# Mutating a minibinder against a Coemansia protein

The target is the Up-regulated during septation protein 1 domain-containing protein from Coemansia.

Target sequence: MPLSLTPDNILHKTLHDRFSTTRSSCERAMLALTLQAFSEVQVRRQETQSRVRELSLQVQRTESQIMRMHTHLFGTSRSSDSTLNGLSLDKYSLADVRVIDTLNALLGGQESRLRATKEELALAEQRLATLVTAWATKF

Starting binder sequence: SAWEFLKEIVKDAKTLEEVSEALLKLAKKVAKIILGPGIDEDSEEYKETVSMLHTLFMNYYSIYVEEEN

Predicted starting complex, target first:
């Protein structure tokens, strides 16, 4: 698999190659800081991406739990077949309502955290987008 | 050790603006190392490389400050 095609890989390779050939200790220290900075910024982006994926899965799981609860409580009366609609309110218990309310509250919190984390990721990527484009045109 | 080098570069900075100025100076030095000491400092290649490195160093500083807190 070709791993050297992204702008981030090109920058990392360029810095590493220059570090390998530079003999000045001051220049090596500056390149080492640059390599470490690049590595840490990429790790932070990857960690934020992982948090987005984790939160997305949590949302999906909670949505599925809510759907299963509705299906269990209503049977087919909550399907698209409105002609079967006898209202099945007698099948609800107070405990079942409390569970659905709890799941909806959990979902709301998960969605709020997901939105905030996506905004954090988008901001980080936007700050670097110009750099990635400029670097790609040079190498 | 990279934190210790960064801390020395920004040791006298009291504000984020002063940190930015110090890291811009570092970005200019590293750009010359990468592009070669004969690079025309008025060229777009140099200016874009400096801007990229400056943004990288500011992002690194932000991460490190967050981890210290």
């Amino acid at each position: 698999m070709p791993l050297s095609l992204t702008p981030d890989n090109i920058l990392h390779k360029t810095l590493h190659d220059r570090f390998s050939t530079t003999r000045s200790s001051c220049e090596r220290a500056m390149l080492a800081l640059t390599l470490q900075a690049f590595s840490e910024v990429q790790v932070r982006r990857q960690e934020t991406q992982s948090r987005v994926r984790e939160l997305s899965l949590q949302v999906q799981r909670t949505e599925s739990q809510i759907m299963r609860m509705h299906t269990h409580l209503f049977g087919t009366s909550r399907s698209s077949d409105s002609t079967l609609n006898g209202l099945s309110l007698d099948k609800y218990s107070l405990a079942d309502v409390r569970v659905i309310d709890t799941l909806n509250a959990l979902l709301g919190g998960q969605e709020s955290r997901l939105r905030a984390t996506k905004e954090e990721l988008a901001l980080a990527e936007q700050r670097l987008a110009t750099l990635v484009t400029a670097w790609a045109t040079k190498f | 050790s990279a934190w210790e080098f960064l801390k020395e570069i920004v040791k006298d900075a009291k504000t984020l603006e002063e940190v930015s100025e110090a890291l811009l100076k570092l970005a200019k030095k590293v750009a010359k190392i990468i592009l070669g000491p004969g690079i025309d400092e008025d060229s777009e290649e140099y200016k874009e490389t400096v801007s990229m490195l400056h943004t990288l160093f500011m992002n690194y500083y932000s991460i490190y400050v967050e981890e210290e807190n």

All structures and effects on binding described here are computed predictions, not laboratory measurements.

## 1. I34W

How would you characterise the effect of the binder mutation I34W?

Result: Unfavourable; predicted binding suffers. In the starting design, our parent, I34 on helix 2 rests against target L15 and W135, while its backbone hydrogen-bonds to target R18. The mutant cannot be placed reliably on the target, perhaps because tryptophan is too bulky here.

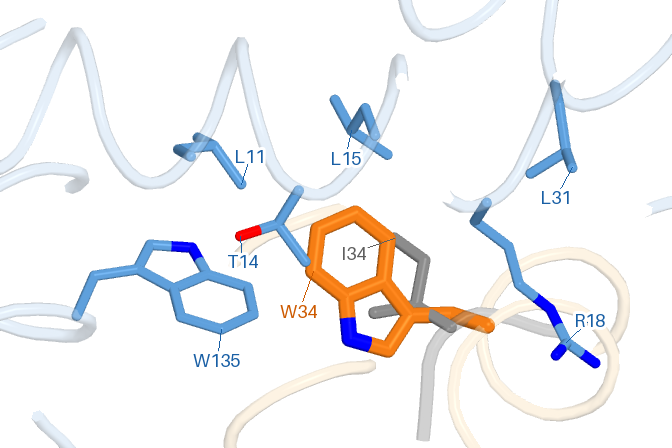
I34W, with the old side chain in gray, the new in orange, and target residues including L15, R18 and W135 in blue. Throughout, dashed lines are the polar contacts of just the one model drawn; the description keeps to bonds found in a majority of the models.

## 2. L56F

What happens to affinity when L56F is introduced?

Result: Predicted affinity falls. On helix 3, L56 fits against target A37, F38 and V41. Phenylalanine is also hydrophobic, yet no dependable complex emerges, suggesting that a rigid ring fits this patch less well.

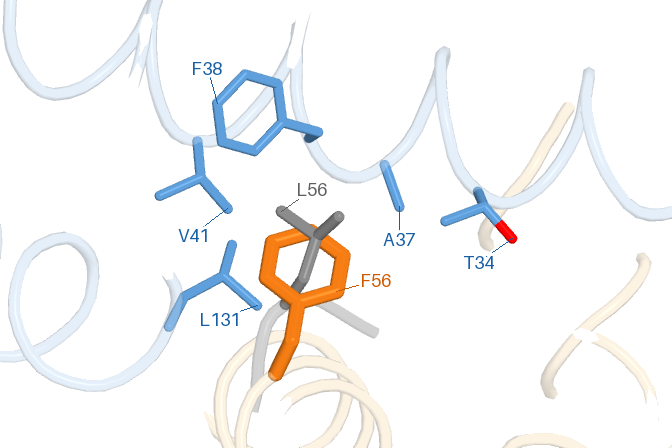
L56F beside target A37, F38 and V41.

## 3. I34E+E44N

Is I34E+E44N an improvement or a regression?

Result: A large predicted regression, with no trustworthy binding arrangement. E44 on helix 3 has no lasting target contact, so the likelier cause is the charge replacing I34 beside hydrophobic target L15 and W135.

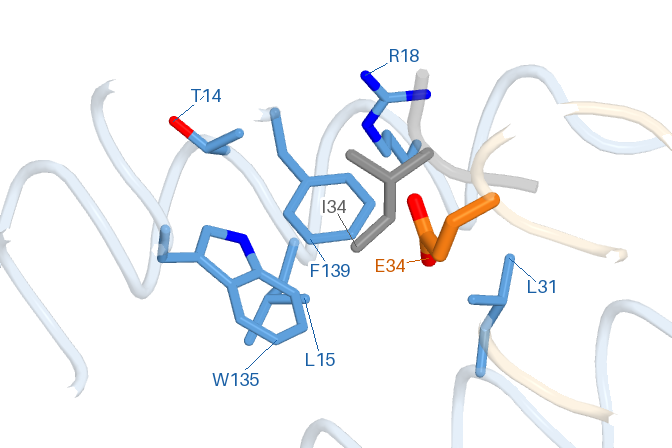
I34E near target L15, R18 and W135.

## 4. V30I

How does V30I affect binding?

Result: Neutral; predicted binding is essentially unaltered. On helix 2, valine touches target M30 and T34, whereas isoleucine keeps only M30. Binder Y60 gains a hydrogen bond to target E40 and binder E67 a salt bridge to target R44, but helix 1 loses some packing. These shifts may cancel, and the parent stays.

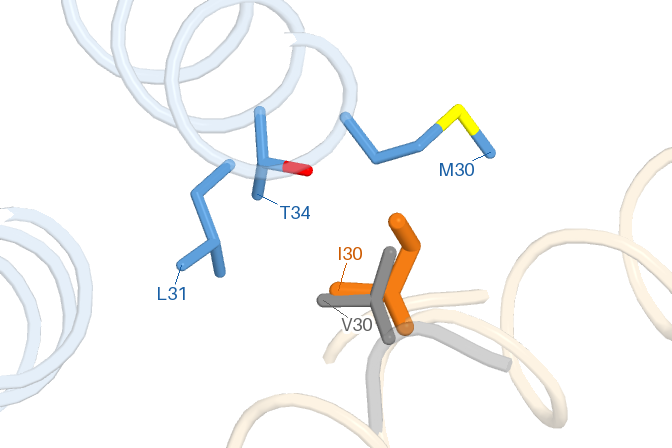
V30I with target M30, L31 and T34.

## 5. I34R

What does I34R do to affinity?

Result: Predicted affinity falls sharply, and the binder's placement becomes uncertain. Despite arginine's long hydrocarbon stem, its charged tip probably suits target L15 and W135 poorly compared with isoleucine.

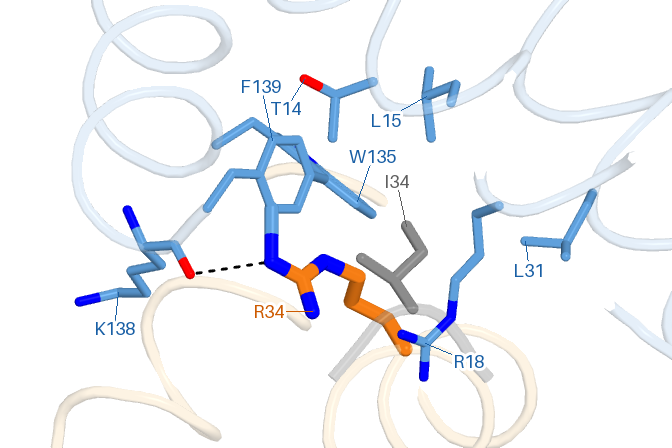
I34R among target L15, R18, W135 and K138.

## 6. S51N

Does S51N improve on the parent or fall behind it?

Result: Neither; it is predicted to perform on par and is not kept. Neither serine nor asparagine steadily engages the target from this helix 3 position, although binder Y60 loses its contact with target Q36.

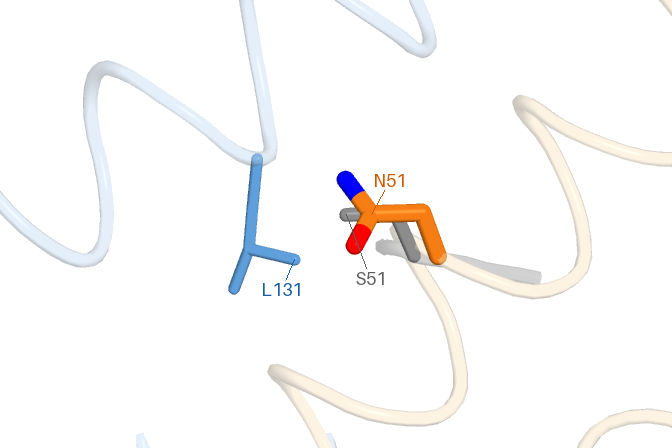
S51N and target L131.

## 7. I33N+E66Y

What is the effect of I33N+E66Y on binding?

Result: Strongly unfavourable; predicted binding suffers, and no reliable complex forms. In the parent, I33 on helix 2 lies against target E27, M30 and L31, with a backbone hydrogen bond to target R18. E66 on helix 3 forms a salt bridge with target R44. Losing either the hydrophobic side chain or the charge could contribute.

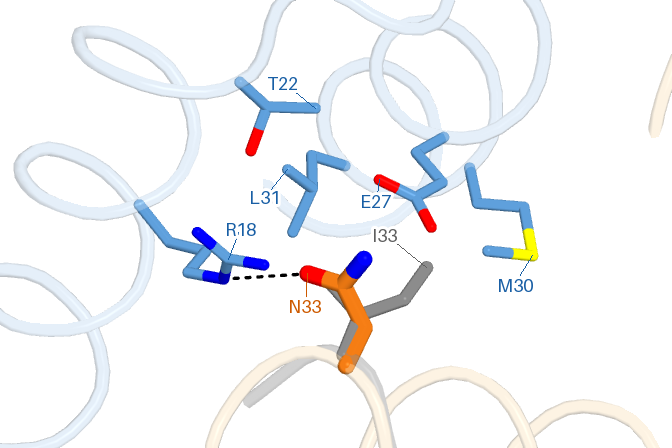
I33N beside target R18, E27, M30 and L31.

## 8. L26M+I34D

Where does affinity go with L26M+I34D?

Result: Predicted affinity falls steeply, leaving the mutant's contacts uncertain. On the parent's helix 2, L26 meets target M30, and I34 meets target L15 and W135. Methionine preserves hydrophobicity, so suspicion falls on the charged aspartate, though it is not tested alone.

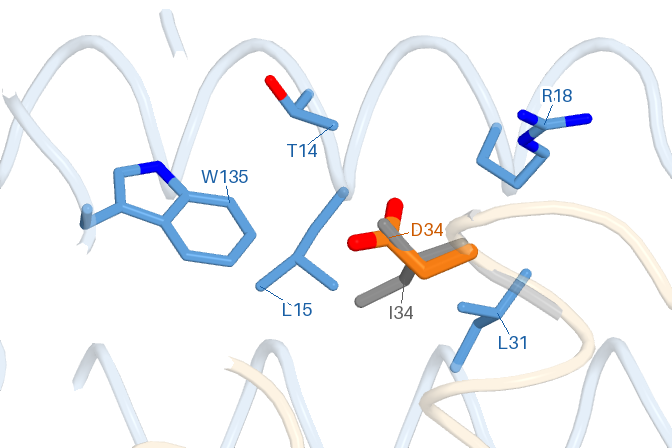
I34D, overlaid on the parent's pose, near target L15, R18 and W135.

## 9. Y46F

Is Y46F a step forward or back?

Result: Neither; predicted binding matches the parent, which stays. Y46 on helix 3 makes no consistent contact, and phenylalanine only grazes target K138, so the hydroxyl appears dispensable.

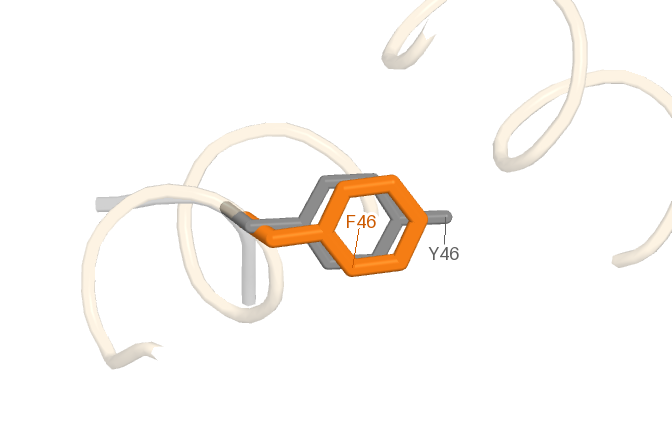
Y46F, with no target residue near enough to draw.

## 10. F57S

How would you describe the effect of F57S?

Result: Unfavourable; predicted binding suffers greatly. The F57 ring on helix 3 covers target T34 and A37. Small, polar serine presumably leaves a gap over these short side chains, and the mutant finds no convincing fit.

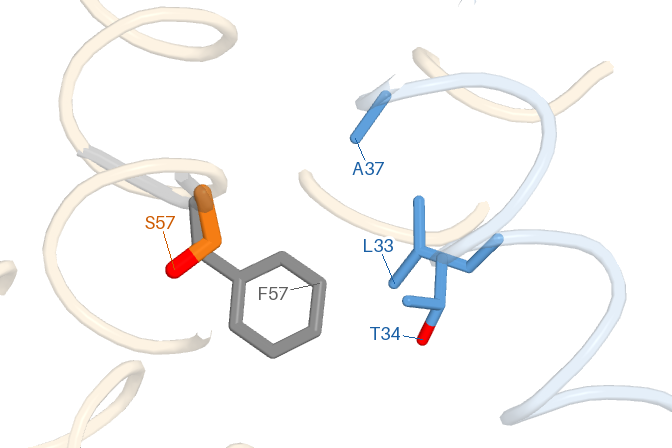
F57S, overlaid on the parent's pose, with target L33, T34 and A37.

## 11. E66D

What happens to affinity with E66D?

Result: Predicted affinity holds steady, and the parent stays. The shorter aspartate loses the salt bridge to target R44, while binder I34 and L53 pick up target F139 and W135, respectively. The bridge seems expendable, hinting that I33N is the costlier mutation in mutant 7.

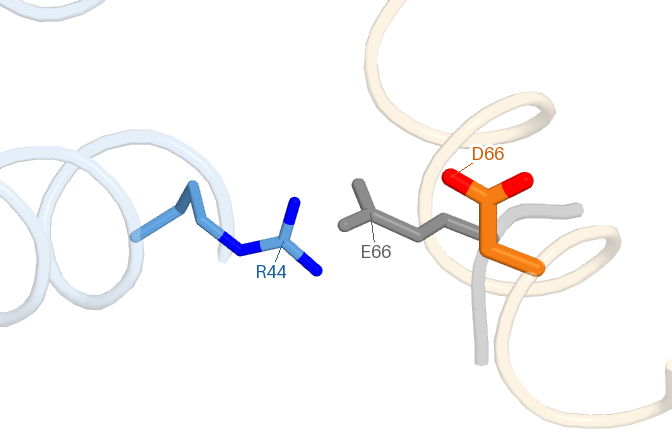
E66D and target R44.

## 12. A2N

Is A2N an improvement or a regression?

Result: A predicted improvement, and this mutant becomes the parent. Alanine and asparagine both touch target L33 and Q36 from the start of helix 1, so the contacts do not explain the gain.

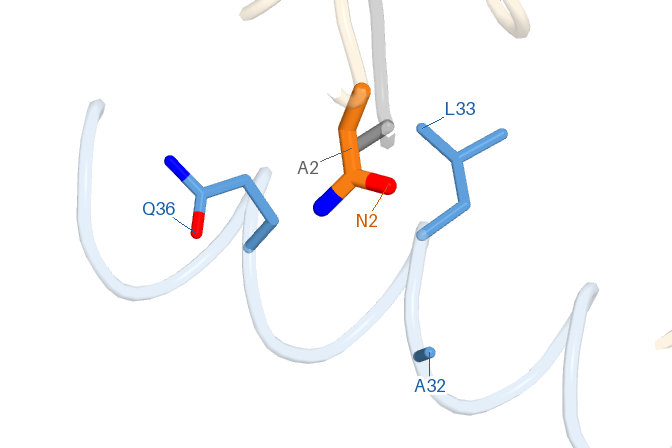
A2N beside target A32, L33 and Q36.

## 13. E45K

How does binding respond to E45K?

Result: Favourably; predicted binding improves, and K45 joins N2 in the parent. On helix 3, glutamate only brushes target K138, whereas lysine lies against target F139. Its long hydrocarbon stem may suit that aromatic ring.

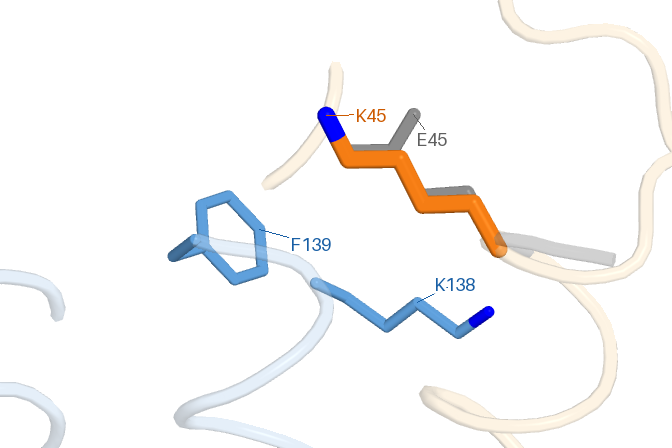
E45K with target K138 and F139.

## 14. T49L+M52F

What becomes of affinity with T49L+M52F?

Result: Predicted affinity falls. On helix 3, T49 lightly touches target W135, and M52 nestles against target L11, L131 and W135. L49 makes no steady contact, and F52 trades target W135 for F38. Losing contact with the tryptophan may outweigh a new hydrogen bond from binder Y60 to target Q36, but neither mutation can be singled out.

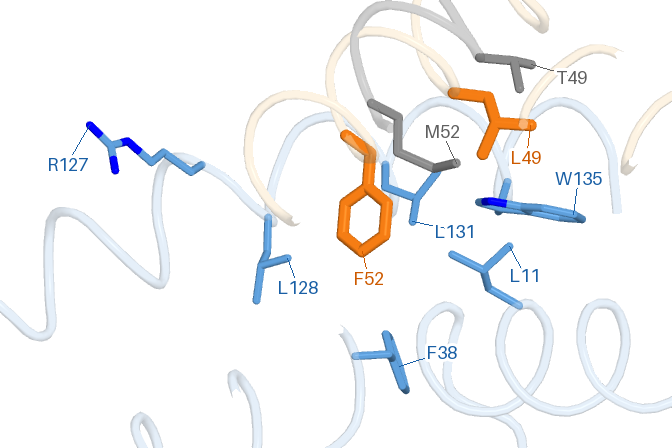
T49L+M52F among target L11, F38, L131 and W135.

## 15. I34N+K45H

Does I34N+K45H come out ahead of the parent or behind?

Result: Neither; it is predicted to perform on par and is not kept. H45 retains the contact with target F139. N34 preserves the backbone hydrogen bond to target R18, meets target L11, T14 and L15, and hydrogen-bonds to the L15 backbone. Position 34 may therefore tolerate polarity if the side chain is compact and uncharged.

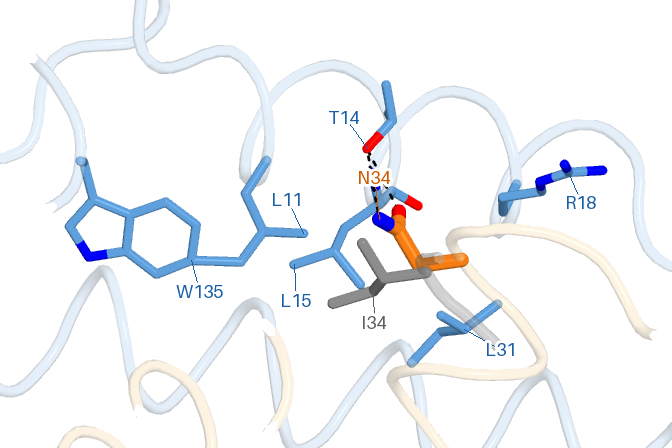
I34N near target L11, T14, L15 and R18.

## 16. F5L+E48K

What effect does F5L+E48K have on binding?

Result: Neutral; predicted binding hardly changes, and the parent stays. On helix 1, leucine keeps the contacts of F5 with target A29 and L33 but loses M30. On helix 3, lysine gives up the E48 salt bridge to target K138 and touches target A134. That bridge, too, appears inessential.

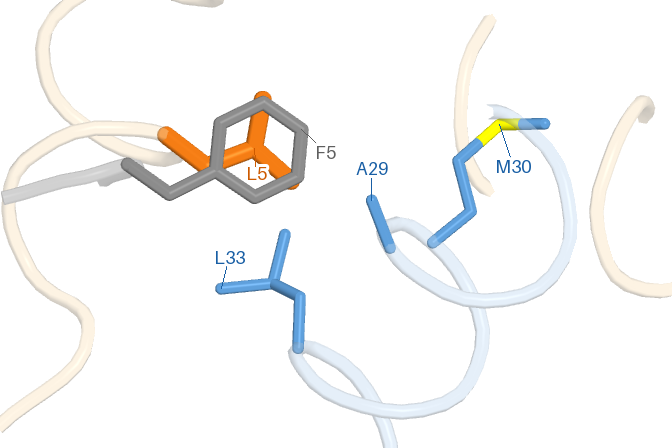
F5L beside target A29, M30 and L33.

## 17. K29M+E48V

What happens to affinity when K29M+E48V is introduced?

Result: Predicted affinity rises, and both mutations enter the parent. On helix 2, M29 leans on target M30 as lysine does, but without a charge. V48 exchanges the salt bridge to target K138 for packing against target A134 and W135. Binder T55 and L56 also reach target L128, and binder N59 reaches target A124. Broader hydrophobic contact plausibly helps, though the credit belongs to the pair.

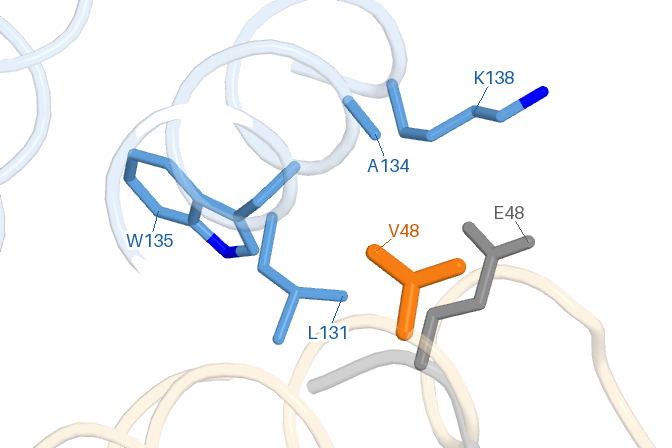
E48V with target L131, A134, W135 and K138.

## 18. I33R+L56Y

In terms of binding, is I33R+L56Y an improvement or a regression?

Result: A large predicted regression. R33 loses isoleucine's contact with target L31 and its backbone hydrogen bond to target R18. Y56 hydrogen-bonds to target D8 and Q42 but gives up A37 and L128, while binder T49 separates from target W135. The new polar contacts apparently cannot repay these losses, and either mutation could be responsible.

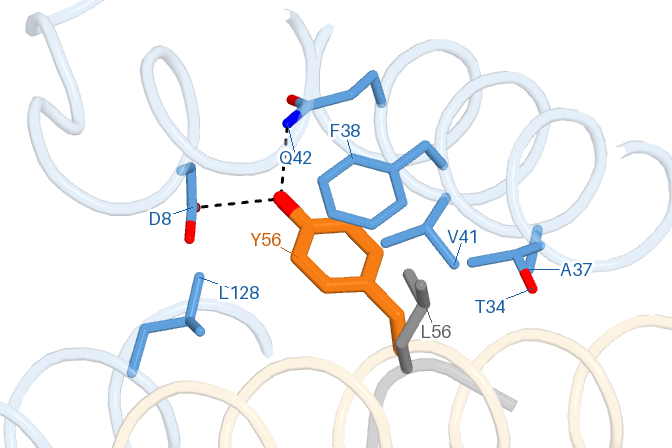
L56Y among target D8, A37, F38, V41, Q42 and L128.

## The best design and what the target favours

The best design carries A2N+K29M+E45K+E48V and is predicted to bind far better than the start, with a confidently modelled interface.

Final sequence: SNWEFLKEIVKDAKTLEEVSEALLKLAKMVAKIILGPGIDEDSEKYKVTVSMLHTLFMNYYSIYVEEEN

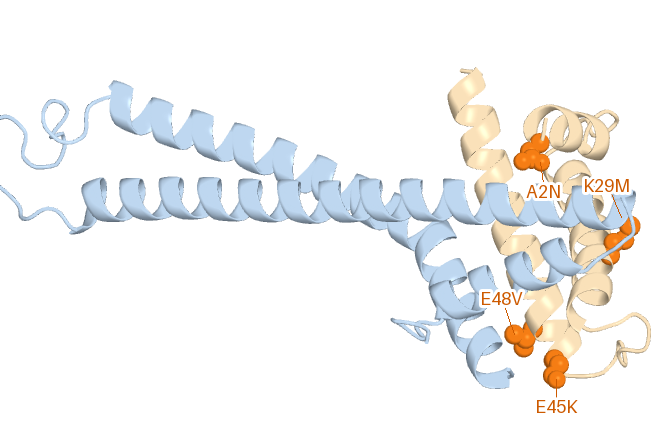
The final complex, with the target in pale blue, the binder in pale orange and side chains that differ from the start as orange spheres.

The predictions favour a largely hydrophobic binding face. Binder F5, L26, M29 and I33 gather around target M30, while binder L56, F57 and Y60 cover the target helix from L33 to V41. Binder V48, T49 and M52 engage target W135. Hydrogen bonds link the binder's I33 backbone to target R18, binder T49 to target W135, and binder N59 to the target A124 backbone.

On the binder, they favour a compact, uncharged side chain at 34, leucine over aromatic rings at 56, and a large hydrophobic side chain at 57. Asparagine at 2 and lysine at 45 each help, although K45 has no steady contact in the final complex. Paired mutations suggest keeping I33, T49 and M52, and using hydrophobic residues at 29 and 48.

The predictions argue against charge or great bulk at 34, serine at 57 and, less certainly, polar or charged residues at 33. Salt bridges from 48 and 66 appear to matter less than well-fitted hydrophobic packing.